Biochemist: A tyrosine on one of the target's strands, next to a phenylalanine, catches my eye. The target is a Flavobacteriales lipoprotein, possibly one domain of it, and the design is a 71-residue helical minibinder.

Target sequence: MFMKENSLILIFAIFLGLTLNSCDRISENYRKEKEIENYTSPYKGLWTGNYSGNENGTLKIEVFKAGNLEIVRTLNNSQYSETFYGTITDYGAFNSTKSQSSGFTILGNLLSQNNTDPSGTWNKNNEAGTWQLKKQ

Starting binder: DEELREMLDKAFLRVRFRIRERRKNGGDDDDDAAAEEEILQKLWQIVRKAYKSGNESLLLMIITPLQALAQ

Predicted structure:
Amino acid sequence: MFMKENSLILIFAIFLGLTLNSCDRISENYRKEKEIENYTSPYKGLWTGNYSGNENGTLKIEVFKAGNLEIVRTLNNSQYSETFYGTITDYGAFNSTKSQSSGFTILGNLLSQNNTDPSGTWNKNNEAGTWQLKKQ
Amino acid sequence: DEELREMLDKAFLRVRFRIRERRKNGGDDDDDAAAEEEILQKLWQIVRKAYKSGNESLLLMIITPLQALAQ
């Protein structure tokens, strides 16, 4: 009689193993979906400031929830303005920020050091300089 | 309008997470991830231009390819 009960215990253990694996897989997928839905770039918001050097102007950068960027550059003492795009990493580094119309590229990161506003470099063809941005 | 913006934000998030996971795997997956990143950047430009011009039909059309990239 105990030998048949050992067979039932083995079948029960196999059944439990199958159900536990299914629950783990469902819980992992649910957890991943919630992580994605709750993610927001730490840099989300509106950043405004200036760039200077061989050329001077203003910058307005909107950082979206997913880390995508919309960048508006305006040349000082001019009606020239352009809008171009890029991304920012989770660690605040600019990525793919080159304007296809002008070649203007923003380099660096939005990390703040010692309560100073973030700053970095820019280049455009044969021109270069620095930028500074403040989160609004 | 706000609902559409949230759908697009989530779709871009899903694609960015998938590209990040492919870069962790390395190798041949890095080449595929670079191509997908380029496509994602072009779609983002289209989305922003369509949003600013009020072209909701184009925004709705972009959701389908974004969801395909997130698979």
């Amino acid at each position: 009689m105990f030998m048949k009960e050992n067979s039932l215990i083995l079948i029960f253990a196999i059944f439990l193993g199958l159900t536990l694996n299914s629950c783990d897989r469902i819980s992992e997928n649910y957890r991943k979906e919630k992580e994605i839905e709750n993610y927001t770039s730490p840099y989300k918001g509106l950043w405004t400031g200036n760039y200077s050097g061989n050329e001077n102007g203003t910058l307005k950068i909107e950082v979206f929830k997913a880390g995508n960027l919309e960048i508006v550059r305006t040349l000082n003492n001019s009606q020239y303005s352009e809008t171009f795009y890029g991304t920012i990493t989770d660690y605040g580094a600019f990525n793919s920020t080159k304007s296809q119309s002008s070649g203007f590229t923003i380099l660096g990161n939005l990390l703040s050091q010692n309560n100073t506003d973030p700053s970095g470099t820019w280049n455009k063809n044969n021109e270069a300089g620095t930028w500074q941005l403040k989160k609004q | 309008d706000e609902e559409l913006r949230e759908m697009l934000d989530k779709a871009f998030l899903r694609v960015r997470f998938r590209i990040r996971e492919r870069r962790k795997n390395g190798g041949d997956d890095d080449d595929d991830a670079a191509a997908e990143e380029e496509i994602l950047q072009k779609l983002w430009q289209i989305v922003r231009k369509a949003y600013k011009s009020g072209n909701e039909s184009l925004l709705l059309m972009i959701i389908t390819p974004l969801q395909a990239l997130a698979q």

What surrounds that tyrosine?

Structural biologist: The target's Tyr85 and Phe64 face the binder's second helix, while its Ile36, Tyr39 and several charged residues face the first. Every structure and outcome here is a model's prediction, plausible but unverified by measurement.

Biochemist: Replacements are always in the binder, and each mutant is compared with the incumbent, the best design so far. Do glutamate in place of Asp9 and glutamine in place of Arg20 weaken the interaction?

Structural biologist: Yes, the predicted interaction weakens. In the first helix, Asp9 rests against the target's Lys65 and Arg20 forms a salt bridge with its Asp90. Glutamate lengthens one side chain and glutamine removes the other's charge. Either could matter, but the mutant cannot be placed confidently.

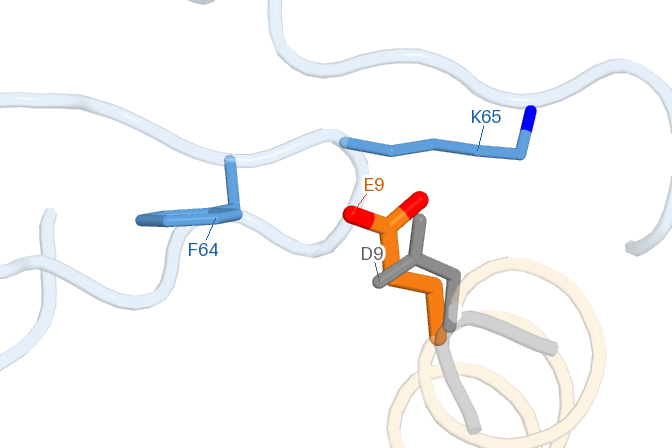
Glutamate in place of Asp9, overlaid on the earlier pose near target Phe64 and Lys65, with the old side chain gray, the new orange and target residues blue. Here and below, any dashes link polar atoms that lie close in one sampled model; the text follows the consensus of the predictions, so the two can differ.

Biochemist: Classify the effect on binding of glutamate in place of Asp9, lysine in place of Arg16 and phenylalanine in place of Trp44.

Structural biologist: Decreased, by prediction, with no dependable pose. Arg16, in the first helix, hydrogen-bonds to the target backbone at Ala66 and Ile88; Trp44, in the second, does so at Leu69. Phenylalanine cannot keep that bond, though the recurring Glu9 is also a suspect.

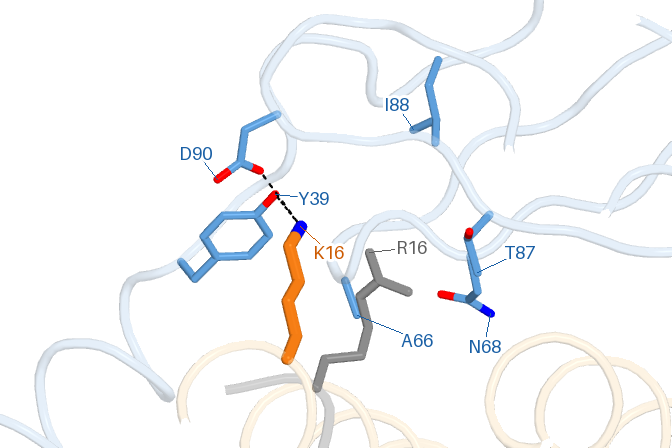
Lysine in place of Arg16, with target Tyr39, Ala66, Ile88 and Asp90.

Biochemist: Would you expect lysine in place of Arg16, glutamine in place of Leu40 and phenylalanine in place of Trp44 to loosen the hold?

Structural biologist: No, the predicted hold tightens greatly, and this becomes the incumbent. Lys16 trades the backbone bonds for a salt bridge with target Asp90 and packing against Tyr39 and Ala66. In the second helix, Leu40 has no lasting partner, whereas Gln40 hydrogen-bonds to target Asn68. Phe44 gives up tryptophan's hydrogen bond but still lies against target Phe64, Asn68 and Tyr85. The previous mutant shares Lys16 and Phe44, so keeping Asp9, gaining Gln40, or both presumably makes the difference.

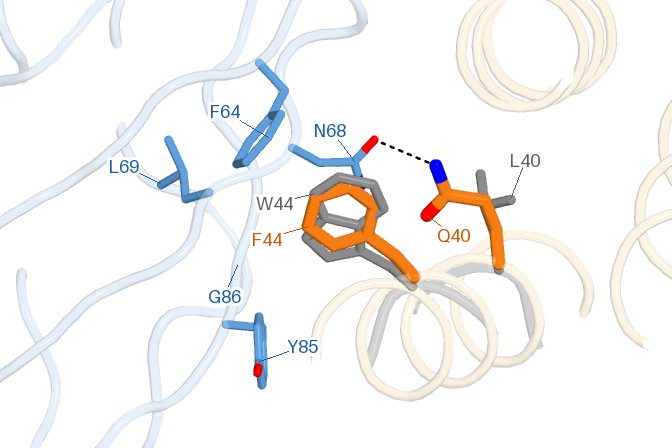
Phenylalanine in place of Trp44 and glutamine in place of Leu40, with target Phe64, Asn68 and Tyr85.

Biochemist: Does phenylalanine in place of Leu13 weaken or strengthen the grip?

Structural biologist: It weakens the modelled grip greatly. Leu13, in the first helix, nestles against the target's Tyr39, Lys65 and Ala66. This replacement alone leaves no reliable pose, suggesting too little room for a ring.

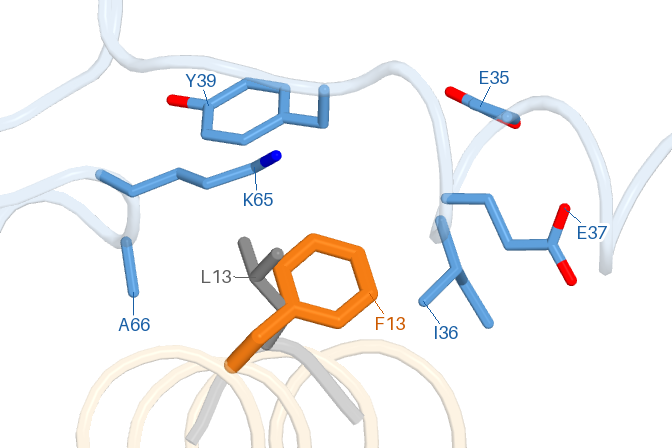
Phenylalanine in place of Leu13, overlaid near target Tyr39, Lys65 and Ala66.

Biochemist: Do lysine in place of Phe12, serine in place of Gln40 and arginine in place of Lys52 make the association less stable?

Structural biologist: Yes, much less stable in the prediction, and the pose is uncertain. Phe12, in the first helix, only grazes the target. Serine may be too short to reach target Asn68 as Gln40 does. Arginine keeps the charge that pairs the second helix's Lys52 with target Glu70, but changes its shape.

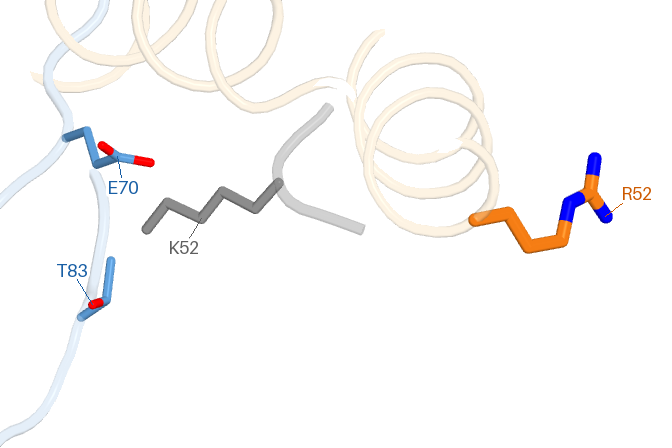
Arginine in place of Lys52, overlaid near target Glu70 and Thr83.

Biochemist: Are tyrosine in place of Phe17, arginine in place of Gln45 and phenylalanine in place of Lys52 favourable for binding?

Structural biologist: No, they are predicted to be very unfavourable, with no convincing placement. Phe17, in the first helix, covers target Glu35, Ile36 and Tyr39, where an added hydroxyl might fit poorly. Gln45, in the second, leans on target Tyr85, and arginine brings more bulk. Phe52 cannot form a salt bridge.

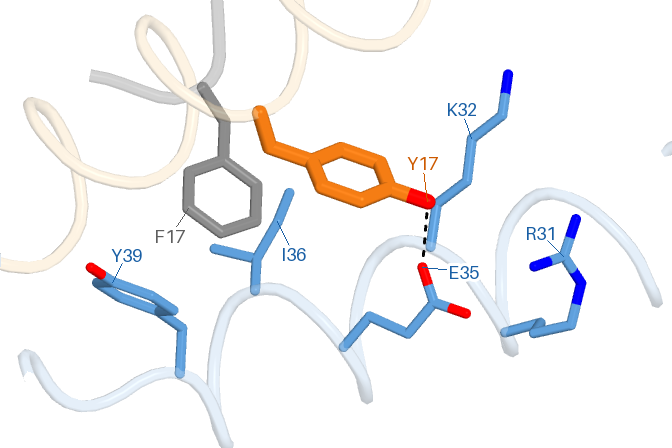
Tyrosine in place of Phe17, with target Glu35, Ile36 and Tyr39.

Biochemist: Do tryptophan in place of Arg20 and tyrosine in place of Glu37 weaken the interaction?

Structural biologist: Yes, the computed interaction is far weaker. The incumbent's Arg20 pairs with target Glu35 and Asp90, and its Glu37, in the second helix, hydrogen-bonds to target Asn95. Large neutral rings probably suit these polar partners badly, though the mutant's own contacts are unresolved.

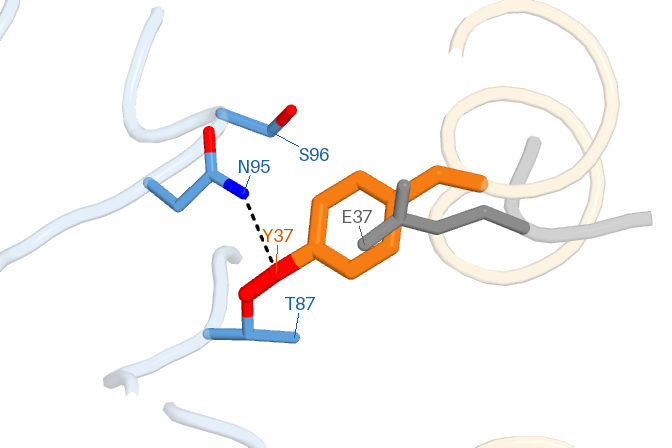
Tyrosine in place of Glu37, with target Thr87, Asn95 and Ser96.

Biochemist: How would you classify binding with histidine in place of Leu13, phenylalanine in place of Lys16 and asparagine in place of Glu37?

Structural biologist: Sharply decreased in the model, without a trustworthy pose. Position 13 again receives a ring, position 16 loses the charge that meets target Asp90, and the shorter asparagine may miss target Asn95. Their effects cannot be separated.

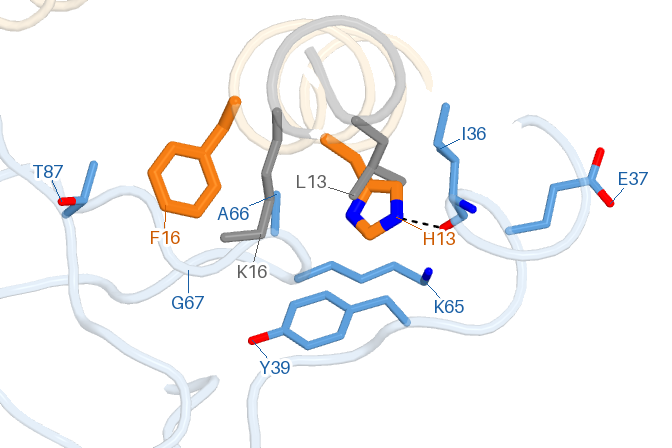
Histidine in place of Leu13 and phenylalanine in place of Lys16, with target Ile36, Tyr39, Lys65 and Ala66.

Biochemist: Would you expect leucine in place of Lys16, tyrosine in place of Arg20 and phenylalanine in place of Gln41 to loosen the hold?

Structural biologist: Yes, the expected hold is far looser, and no clear pose emerges. Both positive partners of target Asp90 disappear. Gln41, in the second helix, sits against target Gly86, where a rigid ring may also be awkward.

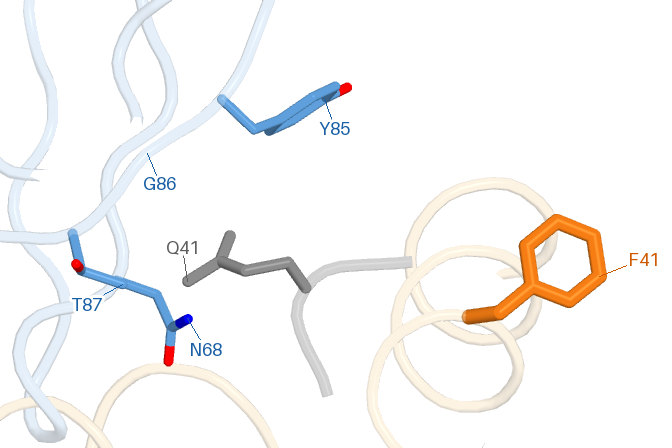
Phenylalanine in place of Gln41, overlaid near target Tyr85, Gly86 and Thr87.

Biochemist: Do methionine in place of Phe44, tyrosine in place of Arg48 and phenylalanine in place of Lys52 weaken or strengthen the grip?

Structural biologist: They weaken the predicted grip greatly, leaving the placement doubtful. Arg48, in the second helix, lies along target Phe64 and Tyr85 and joins Lys52 in pairing with target Glu70. That carboxylate loses both partners, while flexible methionine may cover the aromatic patch less well than Phe44.

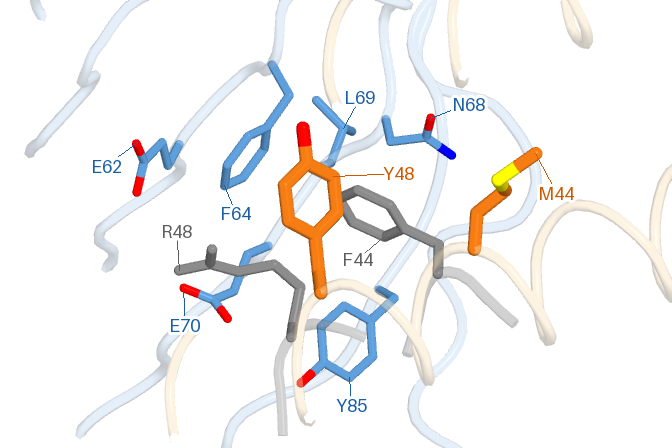
Tyrosine in place of Arg48 and methionine in place of Phe44, overlaid near target Phe64, Glu70 and Tyr85.

Biochemist: Do isoleucine in place of Arg14, alanine in place of Lys16 and arginine in place of Lys42 destabilize the association?

Structural biologist: Yes, modelled stability falls steeply, and the pose is unsettled. The first helix can no longer pair Arg14 with target Glu33, or Lys16 with target Asp90. Those losses seem likelier causes than the conservative change at Lys42, which just brushes the target from the second helix.

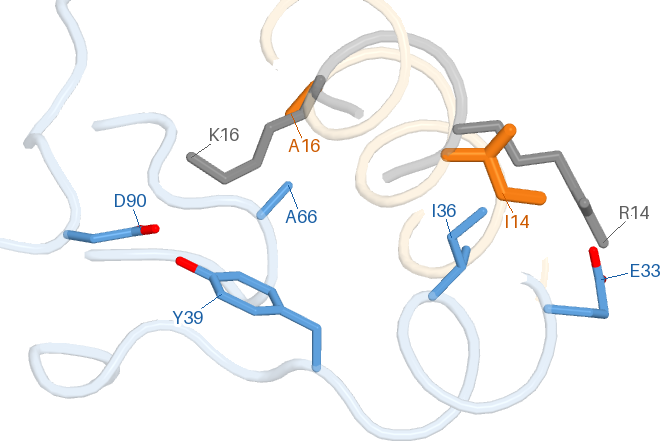
Alanine in place of Lys16 and isoleucine in place of Arg14, overlaid near target Glu33, Tyr39 and Asp90.

Biochemist: Are phenylalanine in place of Glu37 and glutamate in place of Phe44 favourable?

Structural biologist: No, strongly unfavourable by prediction, with no credible pose. Phe37 cannot hydrogen-bond to target Asn95, and Glu44 would press a charge against target Phe64 and Tyr85, probably at the cost of shedding water.

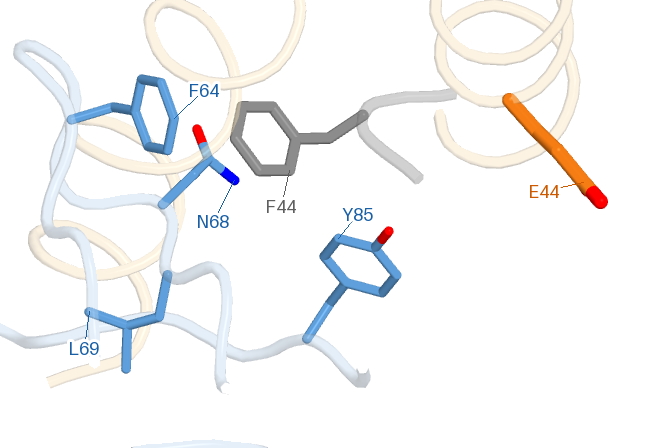
Glutamate in place of Phe44, overlaid near target Phe64, Asn68 and Tyr85.

Biochemist: Does alanine in place of Thr64 weaken the interaction?

Structural biologist: No, the predicted interaction tightens, and Ala64 joins the incumbent. Neither residue at this position in the binder's third helix touches the target consistently, so contacts do not explain the gain. Alanine's greater preference for helices might help the fold.

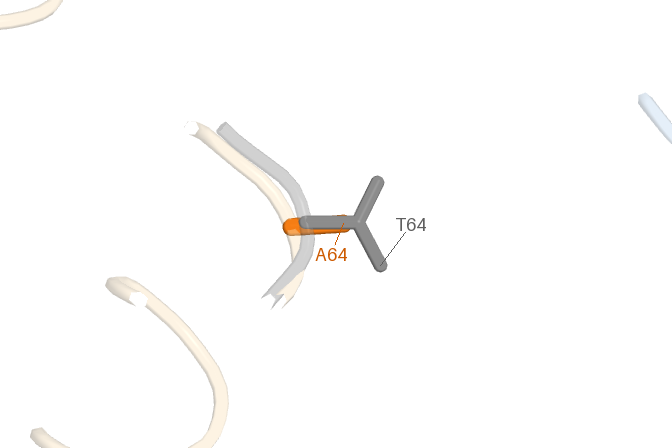
Alanine in place of Thr64, with the old binder overlaid on the new pose and no target residue near enough to draw.

Biochemist: Classify the effect of arginine in place of Phe17 and arginine in place of Lys52.

Structural biologist: Computed binding is greatly decreased, and the mutant's position is uncertain. Phe17 packs against target Ile36 and Tyr39, a greasy surface that probably suits a charged group poorly. Arg52 could in principle still pair with target Glu70, but this mutant cannot clear it of blame.

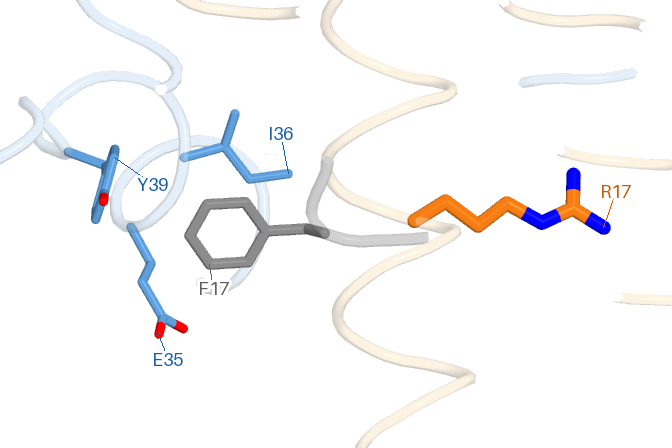
Arginine in place of Phe17, overlaid near target Glu35, Ile36 and Tyr39.

Biochemist: Would you expect glutamate in place of Arg14 and threonine in place of Phe44 to loosen the hold?

Structural biologist: Yes, the modelled hold loosens greatly, with no firm pose. Glu14 would repel target Glu33, which arginine attracts, and threonine is probably too small to span target Phe64 and Tyr85.

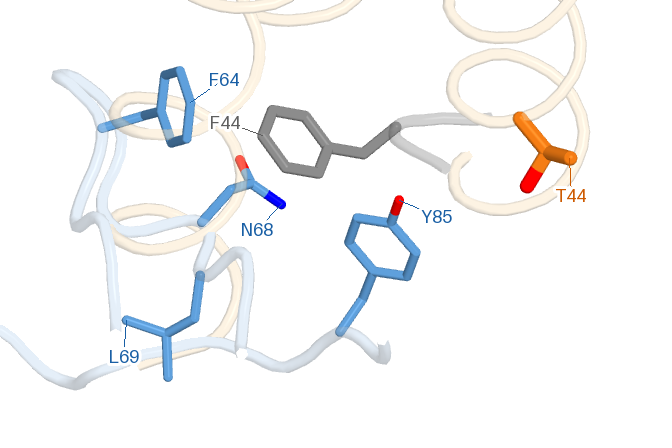
Threonine in place of Phe44, overlaid near target Phe64, Asn68 and Tyr85.

Biochemist: Do lysine in place of Leu13 and lysine in place of Arg23 weaken or strengthen the grip?

Structural biologist: They weaken the predicted grip greatly. The binder shifts, and Lys13 keeps none of leucine's packing on target Tyr39, Lys65 and Ala66. Binder Lys16 also leaves target Ala66, and binder Gln41 leaves target Thr87. Position 23, in the first helix, has no regular partner either way, so I suspect the long, charged Lys13.

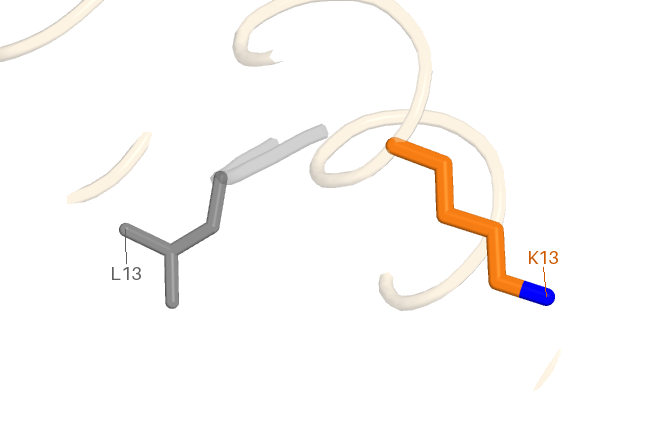
Lysine in place of Leu13, with the old binder overlaid on the new pose and no target residue near enough to draw.

Biochemist: Do leucine in place of Lys10 and threonine in place of Leu13 make the association less stable?

Structural biologist: No, it is predicted to become more stable, and both are kept. In the first helix, Lys10 merely skims the target's Glu37, whereas Leu10 packs against that residue and Ile36. Compact Thr13 retains target Tyr39 and Lys65 and exchanges Ala66 for Ile36. Better coverage of Ile36 may explain the gain, though neither replacement is isolated.

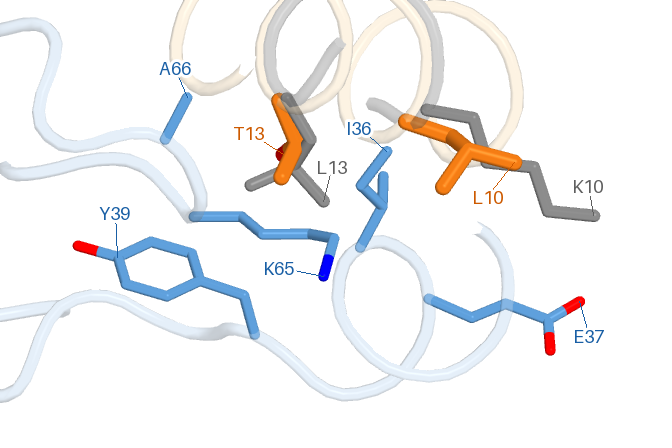
Threonine in place of Leu13 and leucine in place of Lys10, with target Ile36, Glu37, Tyr39 and Lys65.

Biochemist: Which design comes out best?

Structural biologist: That last mutant, carrying Leu10, Thr13, Lys16, Gln40, Phe44 and Ala64. Its interface is modelled confidently, and its predicted binding is far better than the starting design's.

Final binder: DEELREMLDLAFTRVKFRIRERRKNGGDDDDDAAAEEEIQQKLFQIVRKAYKSGNESLLLMIIAPLQALAQ

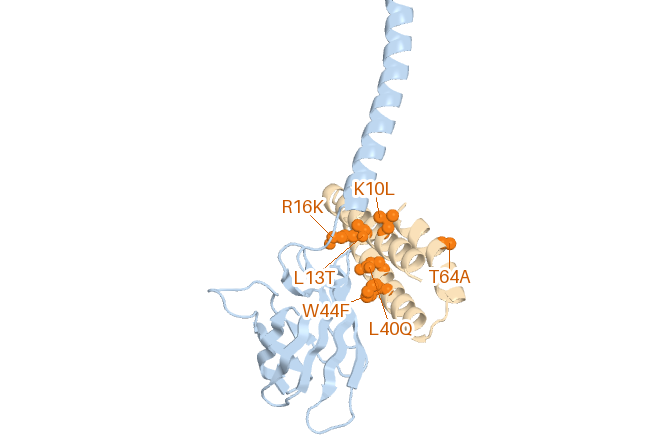
The final complex, with the target pale blue, the binder pale orange and side chains differing from the start as orange spheres.

Biochemist: What does this target want from a binder?

Structural biologist: The predictions favor two packed patches edged with complementary charges. In the first helix, nonpolar Leu10 and Phe17 and compact Thr13 cover the target's Ile36 and Tyr39 region, with short Asp9 against its Lys65. In the second, aromatic Phe44 lies on target Phe64 and Tyr85, flanked by Gln45 and Arg48, while Gln40 hydrogen-bonds to target Asn68.

Positive side chains meet the target's acids: binder Arg5 with Glu62, Arg14 with Glu33, Lys16 and Arg20 with Asp90, and Arg48 and Lys52 with Glu70. Binder Glu21 pairs with target Lys32.

The predictions argue against rings or lysine at binder position 13, charge at 17, nonaromatic residues at 44, and stripping the acids of their partners. Only phenylalanine at 13 is disfavored in isolation; the other warnings are inferred from combined replacements.